# Design review: a minibinder for ADP-ribosylation factor-like protein 15

The target is ADP-ribosylation factor-like protein 15, from Amniota.

Target sequence: MDYLTMSECIQLSFAVCRIGIYTCFRALCCKGPPPPRPEYDLVCIGLSGSGKTSLLSQLCSESLENIVSTTGFSIKAVPFQNAILNVKELGGADNIRKYWSRYYQGSQGVIFVLDSASSEDDLETARNELHSALQHPQLCTLPFLILANHQDKPAARSVQEIKKYFELEPLARGKRWILKPCSLDDMEAVKDSFSLLINLLEERDFEPSRM

Starting minibinder: GEREREREREIAKAMFSFLVRLELSVHEMMRISERIMRRNGLEEEYRELKRVLKQLLKKIERLKKIFLKEIERLAA

In silico complex, binder last:
């Protein structure tokens, strides 16, 4: 490990701390009053090619957003009438997925996007990633929205096929999860699916952790 | 030796995790500053702060790539 790289990390840490302190002094005693709509911090995971970026970009009603690098992620604020979802979109490449858990802290819900029309190998990989997320200590109690994307493609598997293949009923027993079909051709259905997730997030806010 | 390589790999993993926490903190500072400064009519000051924070995110991303490569190199 290069000592110059360690020195840069130390200098960067001091810069972040200094700016954080400055931000507090610029604002009153730190954070102002809460925003008018509740905000929920979510993580969005799925393999490369699942359509995560396209879905989130359409929901933001914004122009094109920049694609994050191989080690990166992006945060997109997705406004709804009664909530703002701060979505951490994580890169789906093989060399990045093993580090997804570094981004889970503070998340209040999970969005998992899969490609309904993917090869059997990619679908198996997606199954393994979803199982790992459902069992992860930082995520296992959170509501999950699972989007079976690319339903517009002829090779797309139905929601029932995906539910059976992923064995969701036994694995996710007692968990709060939603599995919905998804395509860019029907963004109203996608928005409806997110509204269901918001309902689960609101319920979590008013209830203690459940078994 | 093998022990030394595993220790170095664990340090690299810890540094990567630390950089992720810094990255998330910078995004939170951006969100808080936008809310507070816009509410107080400080749009230009927020724009300047956002530019600085984006430069920090750029440096964090470069360092994340370096430690990710180091973790993979030490896995061999």
């Amino acid at each position: 490990m290069d000592y110059l790289t360690m020195s840069e990390c130390i200098q960067l840490s001091f810069a972040v701390c200094r700016i954080g302190i400055y931000t507090c002094f610029r604002a009153l005693c730190c954070k102002g009053p809460p925003p008018p709509r509740p905000e929920y911090d979510l993580v969005c995971i799925g393999l490369s090619g699942s359509g995560k970026t396209s879905l989130l970009s359409q929901l933001c009603s914004e122009s094109l957003e920049n694609i994050v690098s191989t080690t990166g992620f992006s945060i997109k604020a997705v406004p709804f009438q009664n909530a703002i979802l701060n979505v951490k979109e994580l890169g789906g490449a093989d060399n990045i997925r093993k580090y997804w858990s570094r981004y889970y802290q503070g998340s209040q819900g999970v969005i998992f996007v899969l490609d309904s029309a993917s090869s059997e190998d990619d679908l198996e990989t997606a199954r393994n990633e979803l199982h790992s997320a459902l069992q992860h200590p930082q995520l296992c109690t959170l509501p999950f929205l699972i989007l079976a994307n690319h339903q517009d493609k002829p090779a797309a598997r139905s929601v029932q096929e995906i539910k059976k293949y992923f064995e969701l009923e036994p694995l996710a027993r007692g968990k709060r999860w939603i599995l919905k079909p998804c395509s860019l051709d029907d963004m109203e259905a996608v928005k409806d699916s997110f509204s269901l997730l918001i309902n689960l997030l609101e319920e979590r806010d008013f209830e203690p952790s459940r078994m | 030796g093998e022990r030394e390589r595993e220790r170095e790999r664990e340090i690299a993993k810890a540094m990567f995790s630390f950089l992720v926490r810094l990255e998330l903190s910078v995004h939170e500072m951006m969100r808080i500053s936008e809310r507070i400064m816009r509410r107080n009519g400080l749009e230009e000051e927020y724009r300047e702060l956002k530019r600085v924070l984006k430069q920090l995110l750029k440096k964090i991303e470069r360092l994340k790539k370096i430690f990710l490569k180091e973790i993979e190199r030490l896995a061999a």

All structures and binding changes below are computed predictions for each variant, not measurements.

## Trial 1: L42I

L42I is expected to leave affinity about the same as in the starting design, which remains the incumbent, or best design so far. Leu42, in a binder loop, only grazes the target's Arg26, and isoleucine does likewise. Such a marginal contact probably makes the branching of the side chain unimportant.

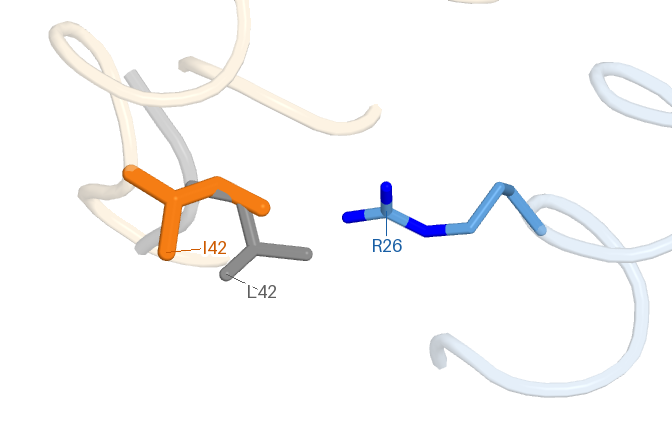
L42I beside the target's Arg26, with the old side chain in gray, the new one in orange and target residues in blue. In every panel, a dashed line is a polar contact in that particular model; the text counts only contacts that most of the models share.

## Trial 2: F16Y

F16Y is expected to enhance affinity and becomes the incumbent. Phe16, on the binder's first helix, rests against the target's Tyr99. Tyrosine keeps that contact and also reaches the target's Arg102. A ring with a polar tip plausibly suits a patch that combines aromatic and charged groups, although no new hydrogen bond appears.

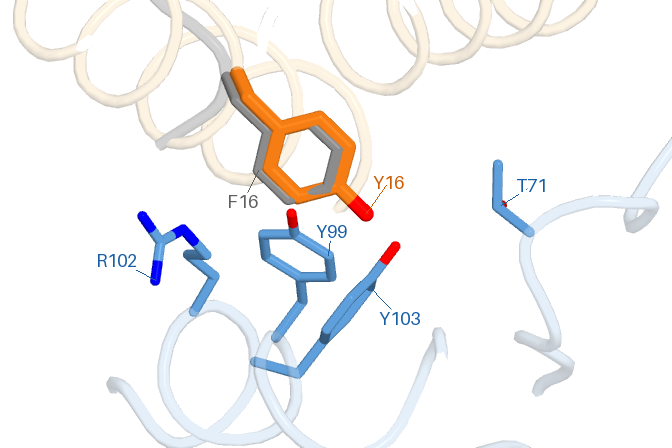
F16Y with the target's Thr71, Tyr99, Arg102 and Tyr103.

## Trial 3: V20I

A large gain in affinity is expected from V20I, and it is carried forward. One helical turn beyond the binder's Tyr16, valine and isoleucine both lie against the target's Arg102 and Tyr103. With the partners unchanged, the extra carbon probably fills the space between them better. Elsewhere, binder Glu72 gains a hydrogen bond to target Asn95, while binder Tyr16 loses touch with target Arg102.

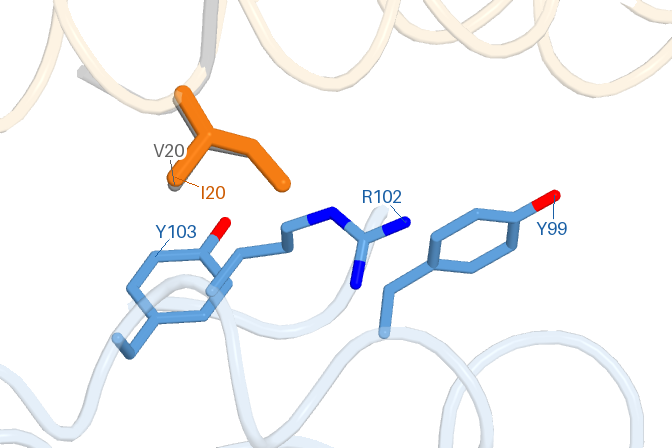
V20I with the target's Tyr99, Arg102 and Tyr103.

## Trial 4: E61Q

E61Q is expected to reduce affinity sharply, so the incumbent stands. Glu61, on the binder's second helix, hydrogen-bonds to the target's Ser69, Thr70 and Thr71, including the backbone of both threonines. Glutamine loses these bonds and merely brushes the target's Thr71 and Phe73. Since the two side chains are similar in size, the site appears to favor a carboxylate, which accepts hydrogen bonds strongly from hydroxyls and backbone amides.

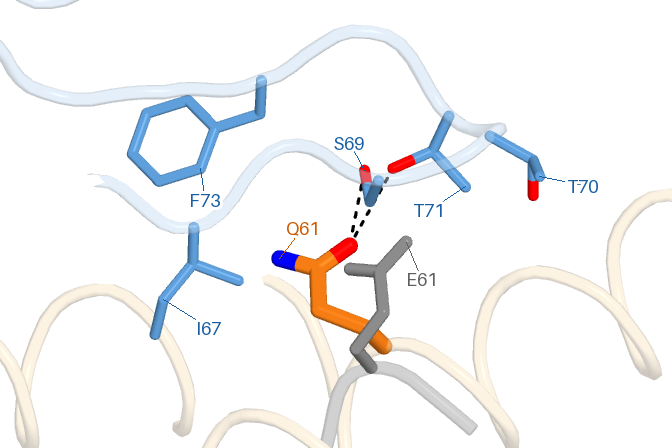
E61Q with the target's Ile67, Ser69, Thr70, Thr71 and Phe73.

## Trial 5: E61S/L63V

Together, E61S/L63V are expected to reduce affinity greatly and are discarded. The binder can no longer be placed reliably, so its new contacts are unknown. Serine removes the carboxylate at position 61, while valine shortens a second-helix leucine that lay against the target's Glu8 and Cys9. Trial 4 makes the first mutation a suspect, but either could contribute.

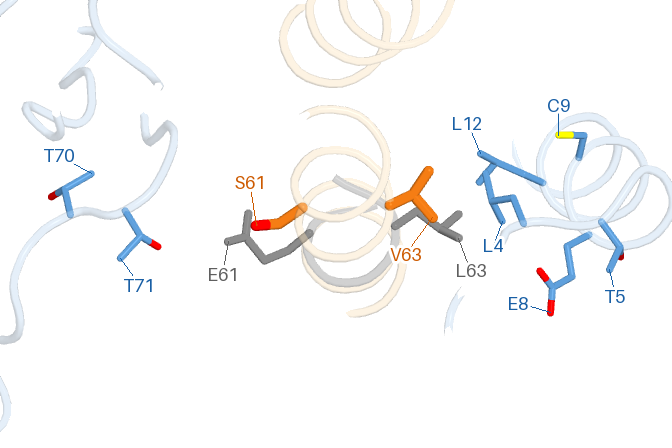
E61S/L63V with target residues including Glu8, Cys9, Leu12, Thr70 and Thr71.

## Trial 6: M29W/L49M

M29W/L49M is expected to reduce affinity steeply and is not kept. Met29, on the binder's first helix, lies across the target's Val16, Ile19 and Gly20, whereas tryptophan only skims target Thr23. On the second helix, Leu49's faint contact with target Ile19 and Tyr22 disappears with methionine. A rigid indole may fit this helical surface less well than a flexible chain, though the two mutations are not separated.

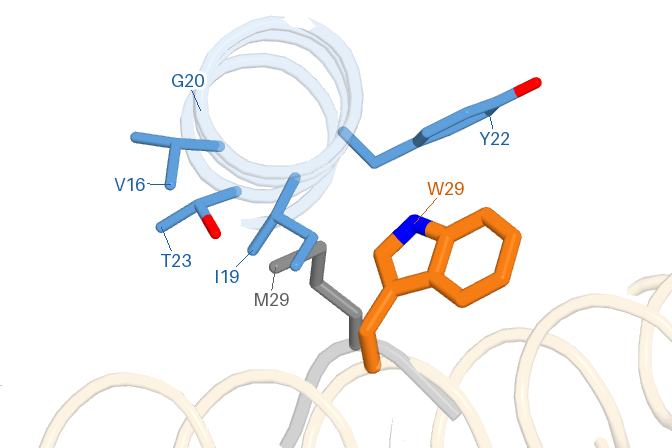
M29W with the target's Val16, Ile19, Gly20, Tyr22 and Thr23.

## Trial 7: S17E/M30K

Little change in affinity is expected from S17E/M30K, and the incumbent stays. Both positions lie on the binder's first helix. Ser17 hydrogen-bonds to the target's Arg102; glutamate forms a salt bridge with it instead and also contacts target Tyr99. Position 30 has no persistent partner as either methionine or lysine. The salt bridge may simply replace an adequate polar contact, or the mutations may offset each other.

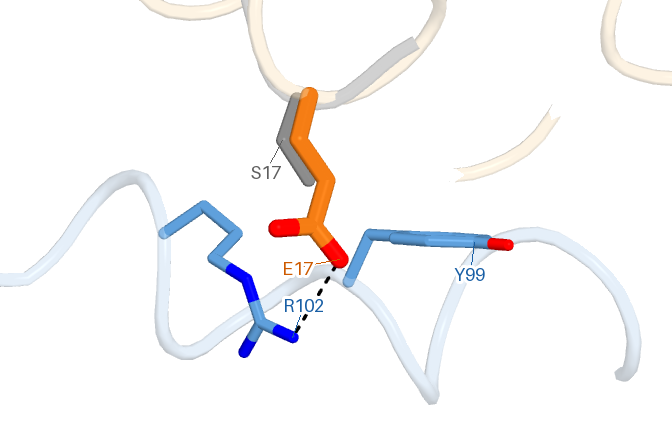
S17E with the target's Tyr99 and Arg102.

## Trial 8: I36A

I36A is expected to reduce affinity and is set aside. Ile36, late in the binder's first helix, sits against the target's Ala27 and Cys30, and alanine holds neither contact. The binder shifts, and its Met15, Phe18 and Val26 lose contacts farther along the helix. Nonpolar bulk here seems to help hold the helix in place.

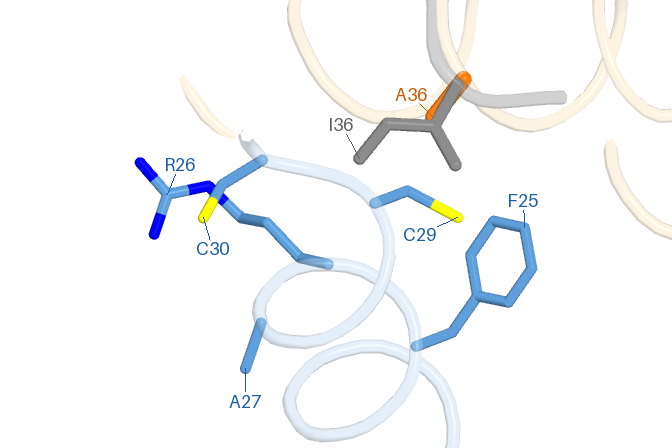
I36A with the target's Phe25, Arg26, Ala27, Cys29 and Cys30.

## Trial 9: E61D

Affinity is expected to fall with E61D, leaving the incumbent in place. Aspartate keeps hydrogen bonds to the target's Ser69 and Thr71, including the Thr71 backbone, but loses those to Thr70. Binder Met15 and Phe18 also lose contacts. The penalty is milder than with glutamine, suggesting that the charge preserves part of the network while the shorter chain limits its reach.

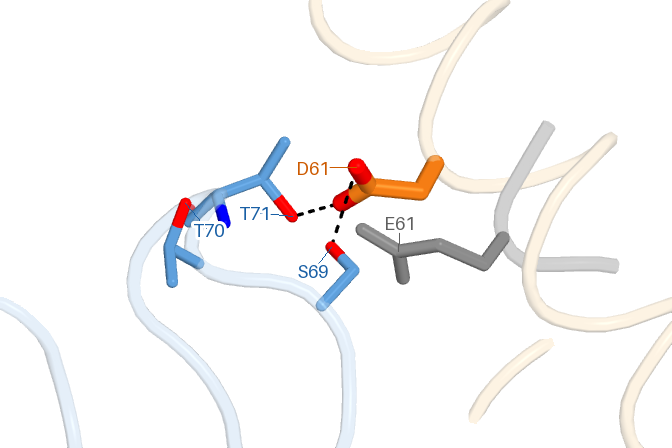
E61D with the target's Ser69, Thr70 and Thr71.

## Trial 10: R35P/E61N

R35P/E61N is expected to reduce affinity severely and is dropped. No dependable binding arrangement emerges. Proline replaces a binder arginine that formed a salt bridge with the target's Glu39, and it is likely to distort the first helix. Asparagine removes the charge at position 61. Either mutation could account for the loss.

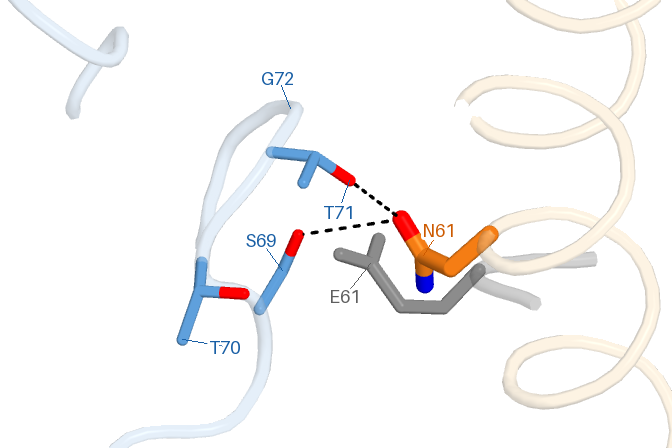
E61N with the target's Ser69, Thr70, Thr71 and Gly72.

## Trial 11: I32E/M37I

The pair I32E/M37I is expected to reduce affinity, so the incumbent holds. On the binder's first helix, Ile32 rests on the target's Thr23, and Met37 just reaches target Tyr22. Neither replacement keeps a lasting contact, and the binder moves on the target. Putting a charge in place of a nonpolar contact is a plausible cause, but the share of each mutation is unknown.

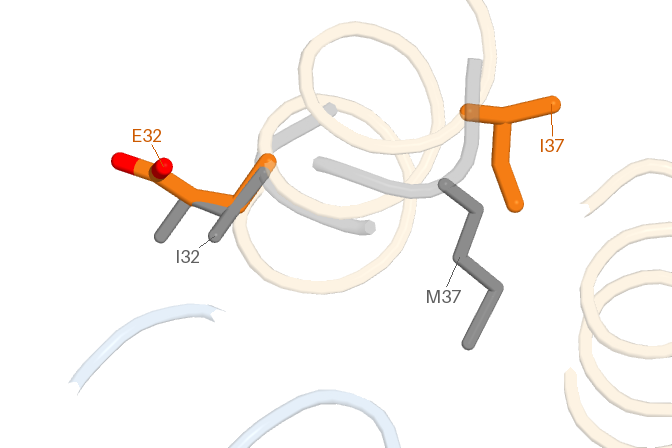
I32E/M37I, with the old binder laid onto the new pose and no target residue near enough to draw.

## Trial 12: L57A

L57A is expected to reduce affinity and is not adopted. Leu57, on the binder's second helix, meets the target's Ile67, and alanine loses that contact. The binder changes position, with its Met15 and Phe18 also losing their partners. The leucine may act as a hydrophobic brace near the loop that binder Glu61 engages.

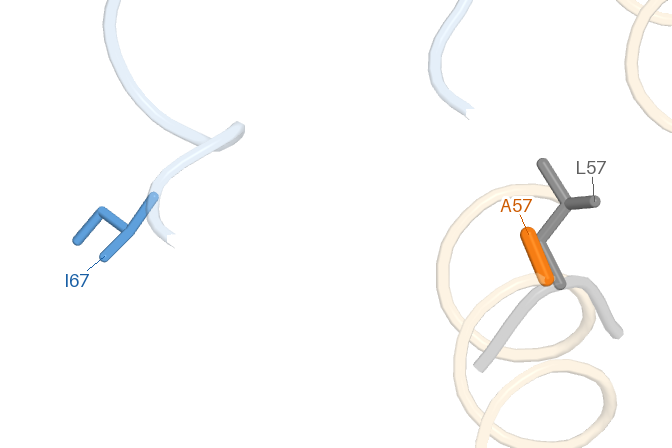
L57A with the target's Ile67.

## Trial 13: Y16N

A large drop in affinity is expected for Y16N, and the incumbent is retained. Binder Tyr16 lay against the target's Tyr99; with asparagine, the position of the whole binder becomes uncertain. Read with trial 2, this suggests that the ring is the essential feature and that a polar group cannot stand in for it.

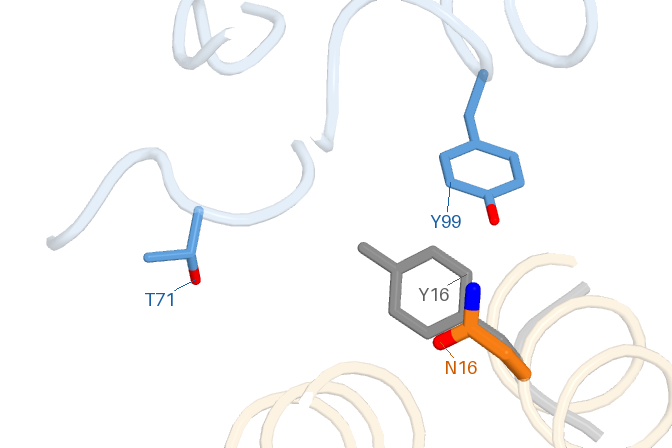
Y16N with the target's Thr71 and Tyr99.

## Trial 14: K13D/E61D

K13D/E61D is expected to enhance affinity greatly, and both mutations enter the incumbent. Lys13, on the binder's first helix, made only glancing contact with the target's Tyr99. Aspartate lies against that tyrosine, hydrogen-bonds to it and forms a salt bridge with target Arg102. Binder Asp61 keeps hydrogen bonds to target Thr71 and touches Thr70, whose hydrogen-bond partners are now the binder's Glu23 and Lys64.

Because E61D alone was unfavorable on the same incumbent, the gain points to K13D, probably through replacing a positive charge near the target's arginine with a negative one. K13D is not tested alone, so whether Asp61 helps in its company remains open. Binder Met15 and Phe18 lose contacts here too, which argues against blaming earlier setbacks on those losses alone.

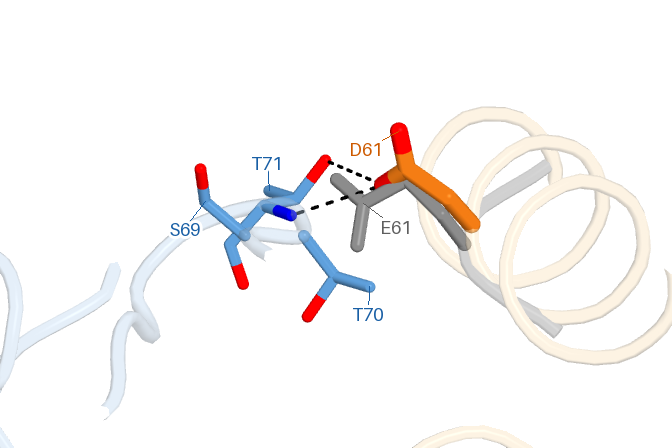
E61D with the target's Ser69, Thr70 and Thr71.

## Trial 15: E45D

E45D is expected to leave affinity essentially unchanged and is not carried forward. Neither acid makes a persistent target contact from this position on the binder's second helix, so shortening the chain has little to disturb.

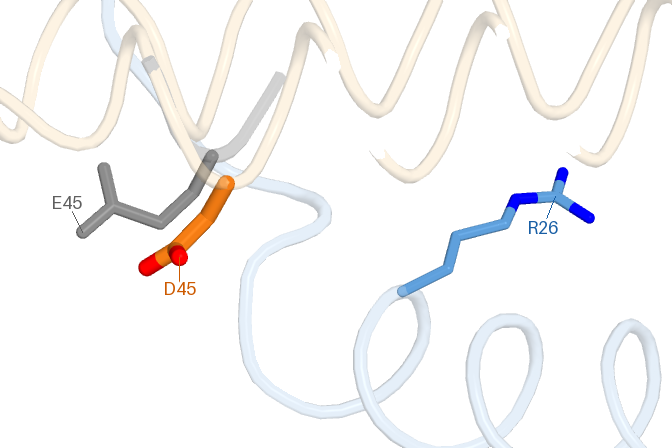
E45D with the target's Arg26.

## Trial 16: L49I

No appreciable change in affinity is expected from L49I, and the incumbent stays. Binder Leu49 now lies against the target's Ile19 and Tyr22, while isoleucine keeps only Tyr22. Binder Lys59 picks up a contact with target Leu12. The position appears to tolerate either nonpolar isomer.

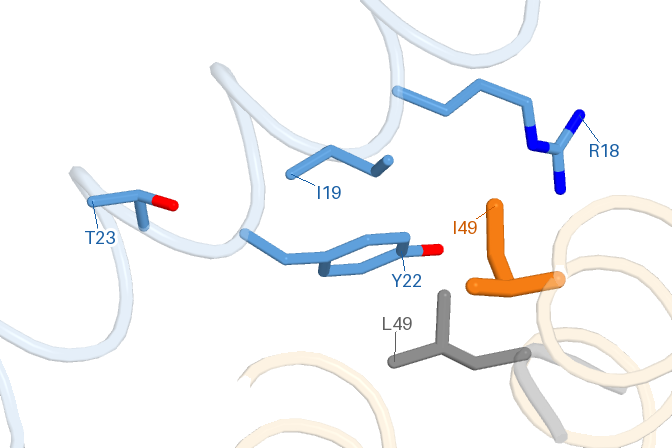
L49I with the target's Arg18, Ile19, Tyr22 and Thr23.

## Trial 17: M15Y/L57Y

M15Y/L57Y is expected to reduce affinity and is left out. Met15, on the binder's first helix, had only slight contact with the target's Cys9, and tyrosine has no steady partner. At binder position 57, leucine's contact with target Val68 gives way to a tyrosine contact with Ile67. The binder's Glu23 and Lys64 both lose their hydrogen bonds to target Thr70. The larger ring at 57 may disturb this loop, but its effect is not isolated.

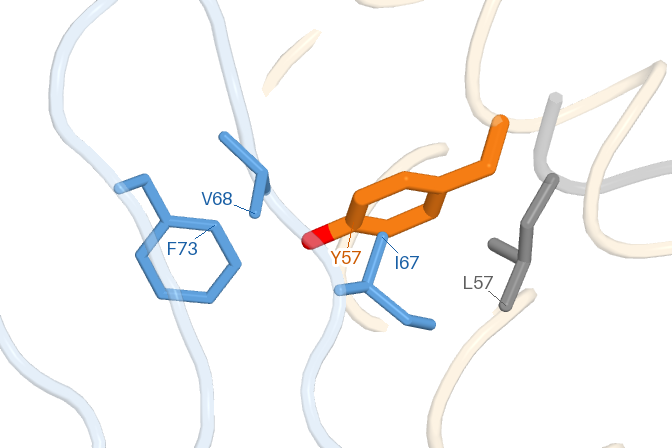
L57Y with the target's Ile67, Val68 and Phe73.

## The final design

The best design comes from trial 14 and carries K13D/F16Y/V20I/E61D. It is expected to enhance affinity greatly over the start, and its interface is predicted with confidence.

Final sequence: GEREREREREIADAMYSFLIRLELSVHEMMRISERIMRRNGLEEEYRELKRVLKQLLKKIDRLKKIFLKEIERLAA

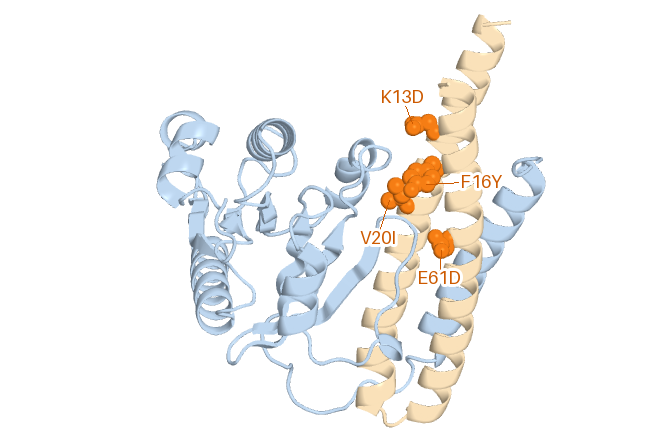
The final complex, with the target in pale blue, the binder in pale orange and side chains that differ from the start as orange spheres.

## What the predictions favor

The gains center on the target's Tyr99, Arg102 and Tyr103. Facing them, the predictions favor aspartate at binder position 13, an aromatic ring at 16, preferably tyrosine, and isoleucine over valine at 20. Binder Ser17 already engages the arginine, and the variant with an acid there shows no advantage.

The target's Thr70–Thr71 loop favors a carboxylate at binder position 61. Glutamate does better alongside Lys13, while aspartate is compatible with Asp13. Every tested variant with an uncharged residue at 61 fares much worse, although only glutamine is tried alone.

Medium-sized nonpolar side chains appear to support the rest: binder Ile36 against target Ala27, Leu57 against Ile67 or Val68, and, less certainly, Met29 against Ile19. In the final model, binder Glu23, Leu24 and His27 also contact target Phe73, and binder Arg31 pairs with target Glu39 and Asp41, but these positions are untested.

The predictions argue against alanine at binder positions 36 and 57 and against asparagine at 16. Paired mutations suggest caution with large rings at 29 or 57, a charge at 32 and proline within the first helix. Conservative swaps at 42, 45 and 49 offer little predicted benefit.